# Fitting a minibinder to a Coxiella nuclease

How do you grip a protein surface where oily side chains, acidic groups and bare backbone lie side by side? Covering the oily parts is generally favorable, but each polar group that loses its water needs a new partner. That was the problem posed by our target, a putative pre-16S rRNA nuclease from an unclassified Coxiella.

The target sequence was: MVSFSTLQKILEKLNVSHLMVLGFDFGLKRIGIAVGQTLTRSAHPNTILKSKNGIPWKQINEIIKIWEIDTLVVGIPYNMDGSEQFVTYAARKFANTLRSKTDLPVYTVDERLTTVEARKLYFNRKKNFKFPKQFDSYAAKIILEQWLQENTDPPK

The starting binder, a helical protein of 83 residues, was: NRAEEILEKYDKLFDKVFLEKHKEMNKPDKILFHAVRMKAAEALLEAKSEERIEKIEKMYEKLIEVIKKGEFDKLIDVFEKYL

Predicted structure:
């Protein structure tokens, strides 16, 4: 349980070390995006962008600007045995191009080390998932929260 | 259930008011906005009674109200009052 005094204490100790972070679930047809930050080490699903006709760099740059993003995190979809597929290569290329276009730090997350695939199967079986596209931004949230938990310190 | 309905409603409202207000926010305001959104959702999912859920729903209403007024420095005060 997070108490009010914990949040206020953290905010009173805020300085330039806290970061806004953008997470990506890269796909050839769609890119899921989540926004998170190091203060709470949590993220919300933000949006899903179409990528079928090319990477939507203008829309990505606008999100980076309005949230003042400091760091980028990209999920890399390996086959479960660790082998690569075309989307694996495309996701790594996307991460590299992100780094060069934004001049921001870009980290990758092996999606096999997250719960994305298990939650995708759960959502599909529940039939509560009205639109398959909604999952892409939720997957981005999972990827980003995994990175936040493993790569940042808990609030003091 | 009711907590899920409240969460879905306010997730949409938080998205909307951010798009309306982000130009009025400096970096600390954006961090605070995001943190409050996350902690309110956490409080809602941890609520164990209908009375608690109702109190958190009123907190959501007040949070959105102060964001719409551009009073970002009052977000912590709202948490103090309702939690």
């Amino acid at each position: 349980m997070v108490s009010f005094s914990t949040l206020q204490k953290i905010l009173e100790k805020l300085n330039v070390s806290h970061l806004m972070v953008l997470g990506f679930d890269f796909g050839l047809k769609r890119i899921g995006i989540a926004v998170g930050q190091t203060l709470t080490r949590s993220a919300h699903p933000n949006t899903i962008l179409k990528s079928k006709n090319g990477i939507p760099w203008k829309q990505i740059n606008e999100i980076i600007k309005i949230w003042e993003i400091d760091t980028l995190v990209v999920g890399i979809p390996y086959n479960m045995d660790g082998s690569e597929q075309f989307v694996t290569y495309a996701a790594r290329k996307f991460a590299n191009t992100l780094r060069s276009k934004t001049d921001l730090p870009v980290y990758t997350v092996d999606e096999r080390l997250t719960t994305v695939e298990a939650r995708k199967l759960y959502f599909n079986r529940k039939k509560n998932f009205k639109f398959p596209k909604q999952f892409d931004s939720y997957a981005a949230k999972i990827i980003l929260e995994q990175w936040l938990q493993e790569n940042t310190d808990p609030p003091k | 259930n009711r907590a899920e309905e409240i969460l879905e409603k306010y997730d949409k409202l938080f998205d909307k008011v951010f798009l309306e207000k982000h130009k009025e926010m400096n970096k600390p305001d954006k961090i605070l906005f995001h943190a409050v959104r996350m902690k309110a959702a956490e409080a809602l999912l941890e609520a164990k009674s209908e009375e608690r859920i109702e109190k958190i729903e009123k907190m959501y209403e007040k949070l959105i109200e102060v964001i719409k007024k551009g009073e970002f420095d009052k977000l912590i005060d709202v948490f103090e009052k309702y939690l």

Every structure and outcome here came from a computer prediction, so real binding could differ. In each round, a script made a few swaps in the best binder so far, which I'll call the working design.

## The middle of helix 2

Round 1 combined L7K, D15N and M38A. Binder L7 had no steady partner, D15 grazed target H44, and M38 lay against target S42, A43 and H44. Predicted affinity was much lower. The binder could not be placed reliably, leaving no contacts to tell us which swap mattered.

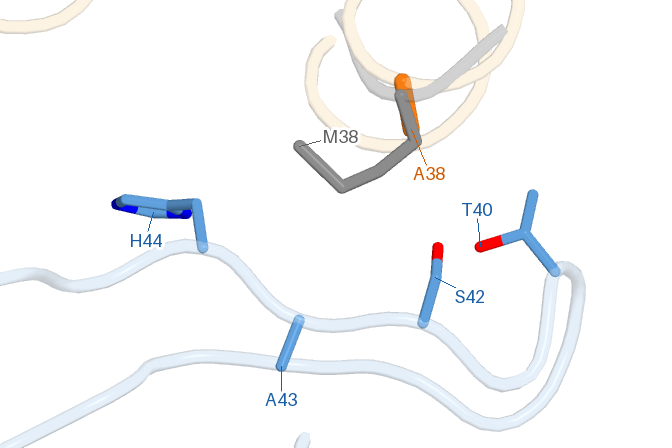
M38A overlaid on the earlier pose, with the old side chain gray, the new one orange, and target T40, S42, A43 and H44 blue. In every panel, a dashed line is a polar contact in that particular model; the text goes by what most predictions agree on, which may be fewer bonds.

Round 2 paired M38A, again shortening the methionine on that target strand, with K55R, at a position without lasting target contact. Computed binding went down sharply. No dependable complex emerged, and since lysine to arginine preserves charge, the methionine seemed the likelier cause.

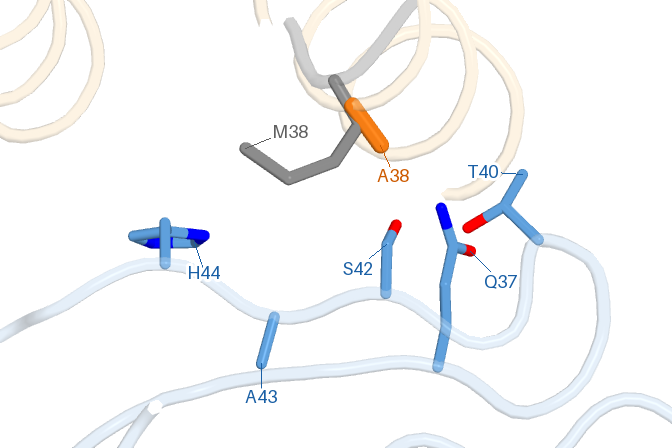
M38A beside target Q37, T40, S42, A43 and H44.

Round 3 used just L7K, away from the contacts, and M38A, over target S42 to H44. This was a far poorer predicted binder, with no settled placement. The shared swap suggested that this particular design relied on the bulk of M38, although M38A was never tested alone.

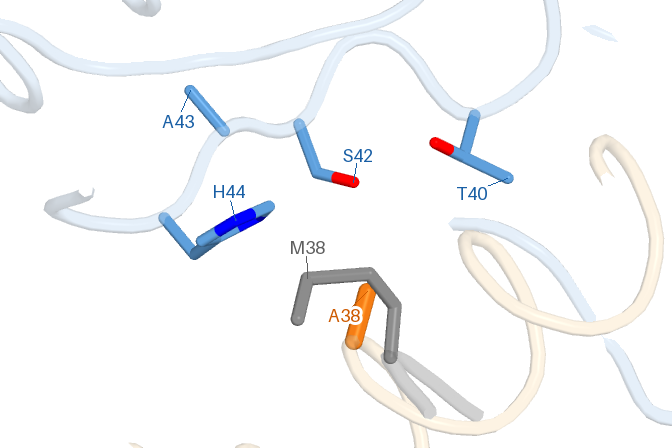
M38A with target T40, S42, A43 and H44.

## Around target W67 and the neighboring strands

Round 4 brought together D15N, at the light touch on target H44, and F33Y, whose original ring rested on target W67. Predicted affinity was far lower, and the binding geometry became uncertain. Tyrosine's hydroxyl may have been costly to bury, but the two swaps were not separated.

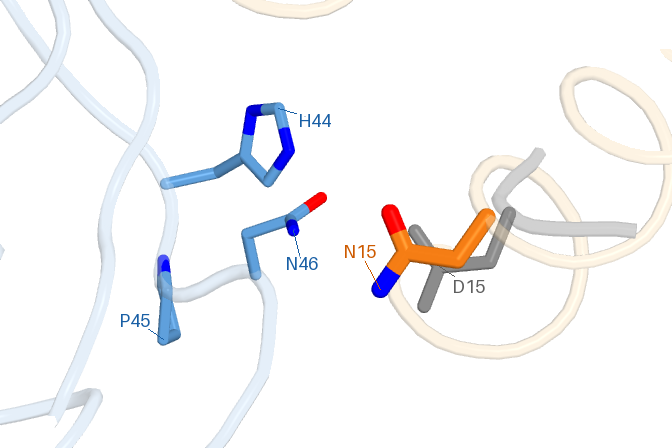
D15N near target H44, P45 and N46.

Round 5 tried K30D, E46L and E80L. Binder K30 had hydrogen-bonded to the backbone of target I66 and formed a salt bridge with target E68. Binder E46 had no regular partner, while E80 leaned on target F4. The variant was predicted to bind much more weakly. It had no reliable pose, plausibly in part because an acid now stood where target E68 had met a positive charge.

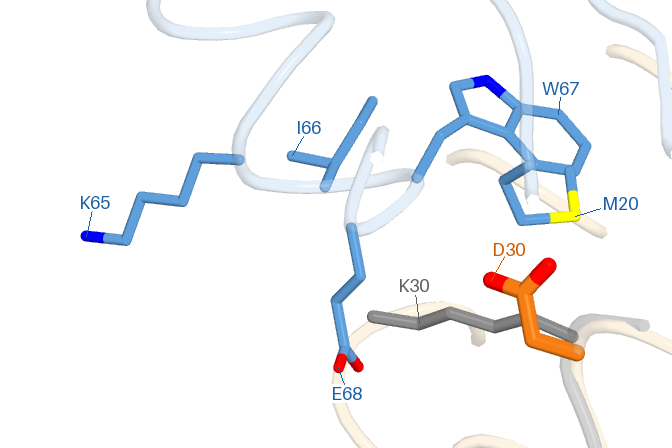
K30D overlaid on the earlier pose, near target I66, W67 and E68.

In round 6 the swaps were F18W, H22V and I31K. Binder F18 had covered target I66 and W67, H22 had touched target I66, and I31 had nestled against target M20 and L39. Computed binding went far down, leaving no trustworthy arrangement. Lysine among oily neighbors was one possible cause, and reshaping the cover over target I66 was another.

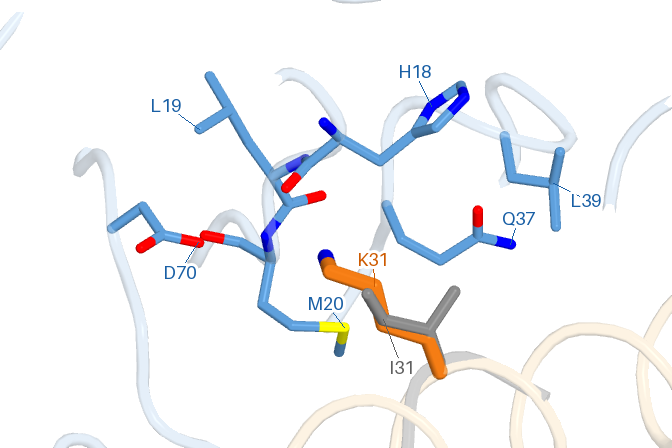
I31K overlaid on the earlier pose, among target H18, M20, Q37 and L39.

Round 7 made K30I and M38Y, replacing the binder's link to target I66 and E68 and its cover over target S42 to H44. The result was a much poorer predicted binder that could not be positioned with confidence. Isoleucine cannot form a salt bridge, and a rigid tyrosine may not have fitted where methionine did.

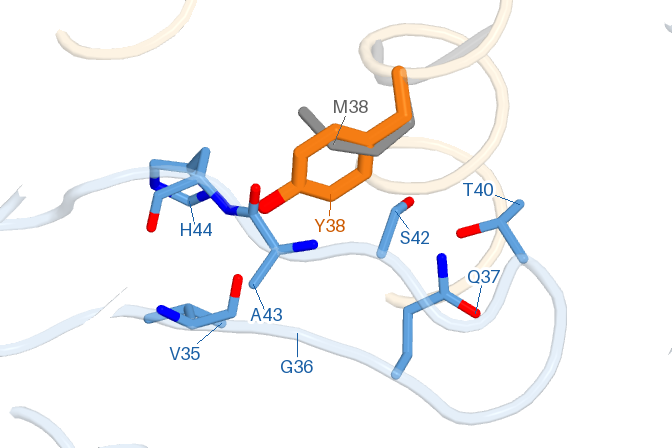
M38Y overlaid on the earlier pose, by target Q37, S42, A43 and H44.

## The acidic patch and the target's first helix

Round 8 offered K27R and I76M. Binder K27 had lain against target M20 and E68, bonded to the E68 backbone and paired with target D70. Binder I76 had touched target L11. Predicted affinity was lower. Arginine kept the polar links but left target M20, and methionine found no steady contact. The binder also shifted, separating its I31 from target L39, so lost hydrophobic packing probably contributed.

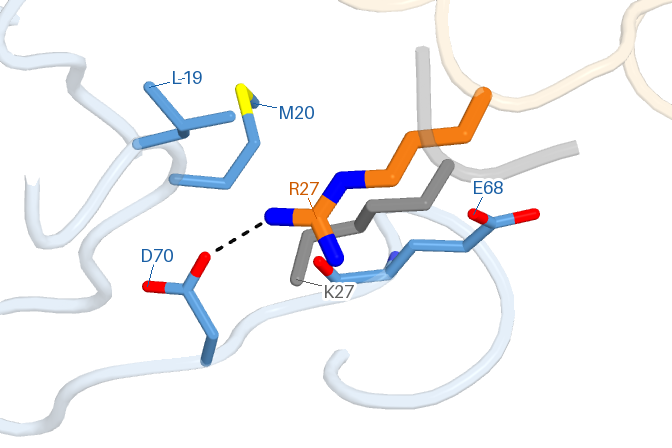
K27R with target L19, M20, E68 and D70.

Round 9 introduced E42K, E46D and E80D. Binder E42 had brushed target V2, E46 had been free, and E80 had rested on target F4. Computed binding went down steeply. None of the new side chains held a contact, and the binder moved. Its N26 bonded to the backbone of target V2 and its P28 met target F4 and L7, while its I31 and I76 left target L39 and L11. Apparently that was a poor trade.

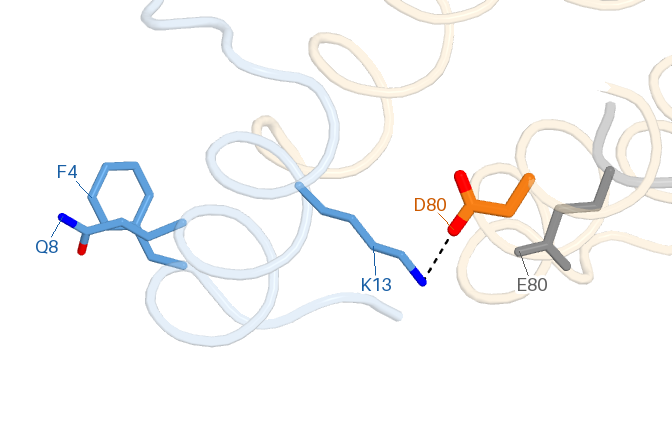
E80D with target F4, Q8 and K13.

Round 10 combined F18A, L19F and K27S. Binder F18 had sat on target I66 and W67, L19 had skimmed target I66, and K27 had engaged target M20, E68 and D70. Predicted affinity was much lower, with no convincing placement. Removing an aromatic cover and a salt bridge together may have cost too much.

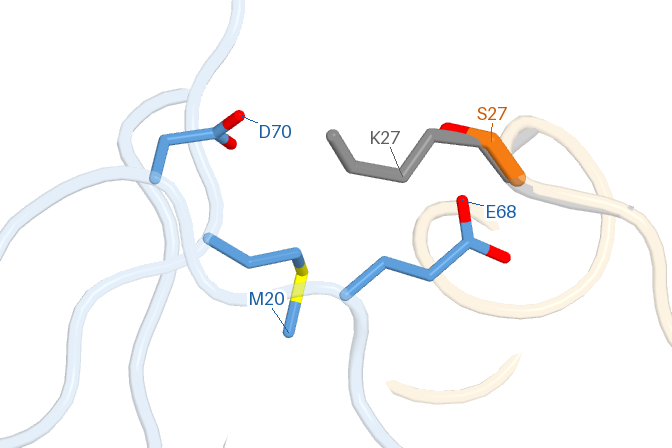
K27S overlaid on the earlier pose, near target M20, E68 and D70.

Round 11 made K27L, K30L and R37E. The binder's lysines had paired with target D70 and E68, and its arginine had lain on target H44 and hydrogen-bonded to it. This variant was predicted to bind far more weakly. No clear pose remained, and I'd infer that a more negative helix suited the acidic patch badly.

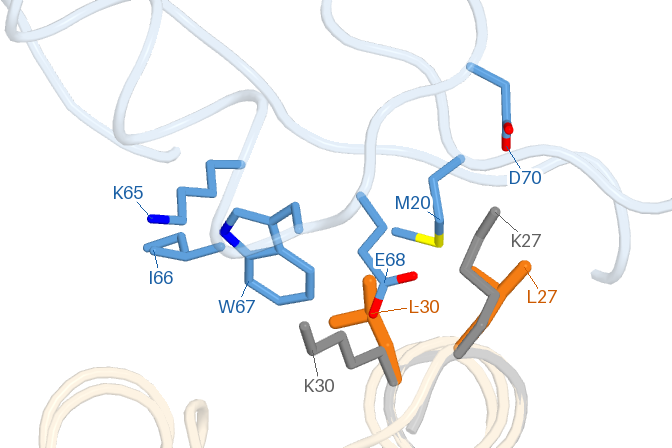
K27L and K30L overlaid on the earlier pose, by target M20, I66, E68 and D70.

## The binder's periphery and the center of the site

Round 12 tried E24K and D73S, at binder positions with no persistent target contact. Computed binding was essentially unchanged. Neither replacement engaged the target, which probably explained the indifference, and the starting sequence remained the working design.

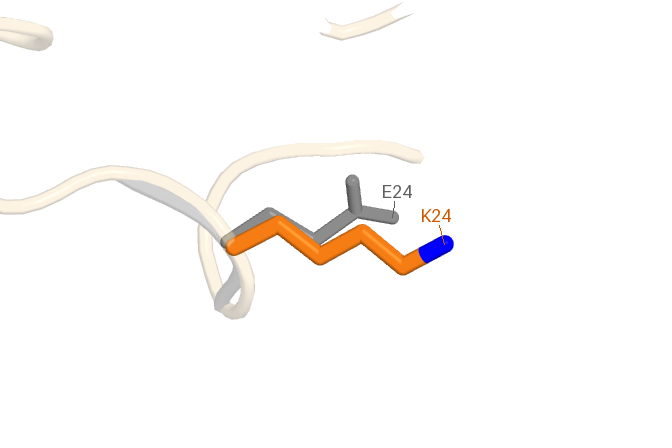
E24K, with no target residue near enough to draw.

Round 13 combined D15N, H34V and K62E. Binder D15 had grazed target H44, and K62 had no steady partner. Binder H34 had pressed against target M20, V35, G36, Q37 and W67, hydrogen-bonding to the V35 backbone and to Q37 and H44. Predicted affinity was much higher, and all three swaps entered the working design.

Valine gave up those hydrogen bonds and settled against target Q37, H44 and W67. Binder I31 gained contact with target Q37, N15 just reached target N46, and E62 stayed free. Why might losing hydrogen bonds help? Perhaps they had never repaid the cost of stripping water from histidine, and a compact, oily side chain fitted better. Still, no variant isolated H34V.

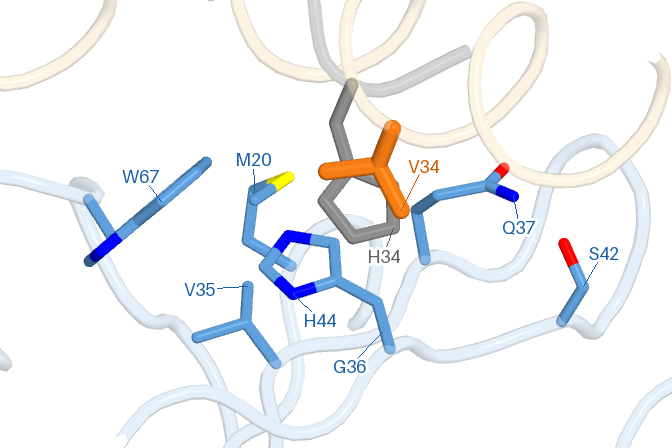
H34V among target M20, V35, G36, Q37, H44 and W67.

## Along helix 2 and its flanks

Round 14 reversed two charges with E4K and K30E. Binder E4 had brushed target K126, while K30 had contacted target W67, the I66 backbone and E68. Computed binding went down a long way, and the pose was unresolved. Repulsion from target E68 was plausible, though neutral replacements for K30 had also accompanied large losses, pointing to the missing lysine itself.

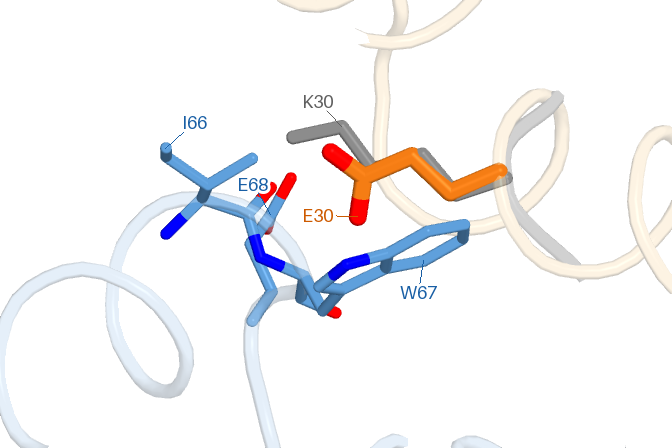
K30E overlaid on the earlier pose, beside target I66, W67 and E68.

Round 15 brought K27L, P28Q and A35L. Binder K27 had engaged target E68 and D70, P28 had touched target L14, and A35 had sat against target T40. This was a far poorer predicted binder, lacking a credible placement. The missing salt bridge or crowding at target T40 could have been responsible.

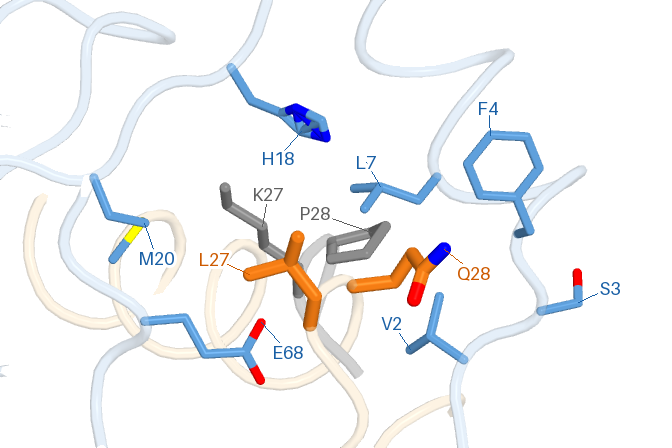
P28Q and K27L with target F4, L7, H18, M20 and E68.

Round 16 paired M38A with K39L. Binder M38 still lay across target S42, A43 and H44, and K39 rested on target T40. The variant was predicted to bind more tightly and became the working design.

Alanine kept only target S42, while the new leucine met target V2. Binder V34 gained target V35 and G36, and binder R37 bonded to the backbone of target P45. Recall that M38A had accompanied large losses earlier. With valine at binder position 34 and leucine at 39, a small residue may have let the helix settle closer, although neither new swap could be credited alone.

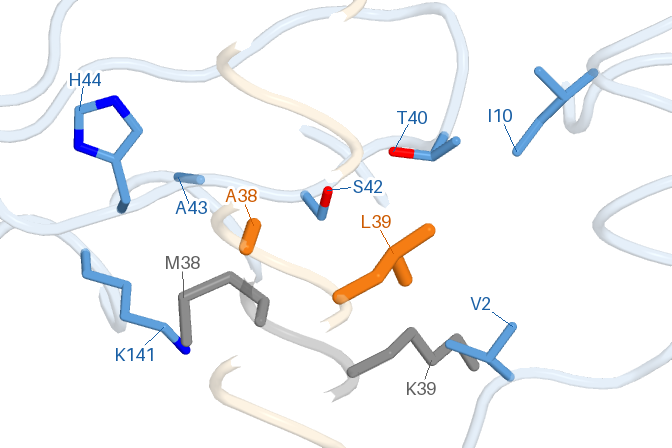
M38A and K39L near target V2, T40, S42, A43 and H44.

Round 17 tried F18Y, A35D and E46A. Binder F18 had covered target I66 and W67, A35 had touched target T40, and E46 had skimmed target M1. Predicted affinity was far lower. Yet tyrosine kept its packing and bonded to the backbone of target I66, and aspartate hydrogen-bonded to target T40 and S42. Meanwhile binder A38, I76 and F79 lost target S42, L11 and V2, respectively. Burying a charge and loosening that packing may have outweighed the new bonds.

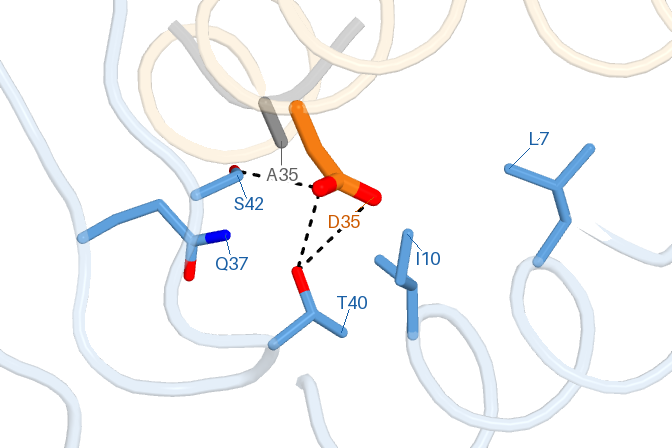
A35D among target L7, I10, Q37, T40 and S42.

Round 18 made F18M, R37N and E46V. Binder F18 had rested on target I66 and W67, R37 had held target H44 and the P45 backbone, and E46 had grazed target M1. Computed binding went down. Methionine kept the ring's partners, asparagine scarcely reached target H44, and the new valine had no steady contact. Binder N15 gained bonds to target P45 and N46, but binder V34 lost target H44, and binder L39 and F79 left target V2. Losing arginine's reach was a likely contributor.

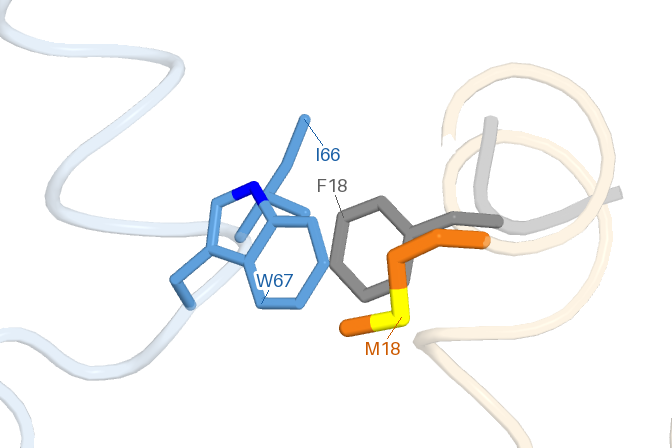
F18M against target I66 and W67.

## The whole interface

The best design overall came from round 16 and carried D15N, H34V, M38A, K39L and K62E. Its interface was confidently modelled, and its predicted affinity was much higher than at the start.

Its sequence was: NRAEEILEKYDKLFNKVFLEKHKEMNKPDKILFVAVRALAAEALLEAKSEERIEKIEKMYEELIEVIKKGEFDKLIDVFEKYL

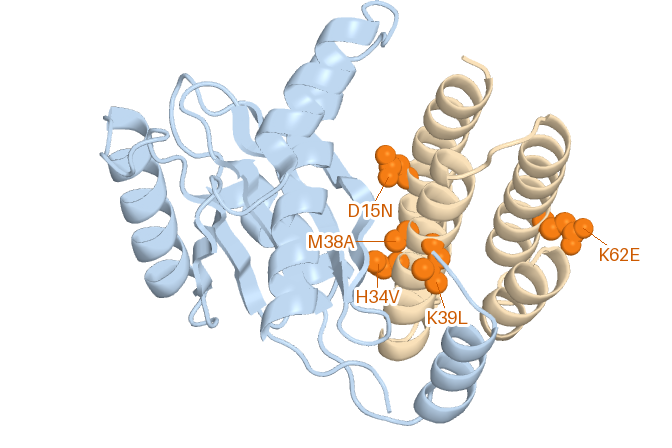
The final complex, with the target pale blue, the binder pale orange and side chains that differ from the start as orange spheres.

So what did this target want? Bearing in mind that swaps always came in groups, the predictions favored lysines at binder positions 27 and 30, facing target D70 and E68, and arginine at 37, reaching target H44 and P45. They favored hydrophobic packing from binder F18 and F33 around target W67, from binder I31 on target M20 and L39, and from binder L39, I76 and F79 along target V2, L7 and L11.

At the center, they favored compact, nonpolar binder residues: valine at 34, alanine at 35, and alanine at 38, the last only alongside the other retained swaps. They disfavored designs that removed the positive charges facing the acidic patch, put charge at binder position 31 or 35, or gained hydrogen bonds at the expense of the surrounding packing.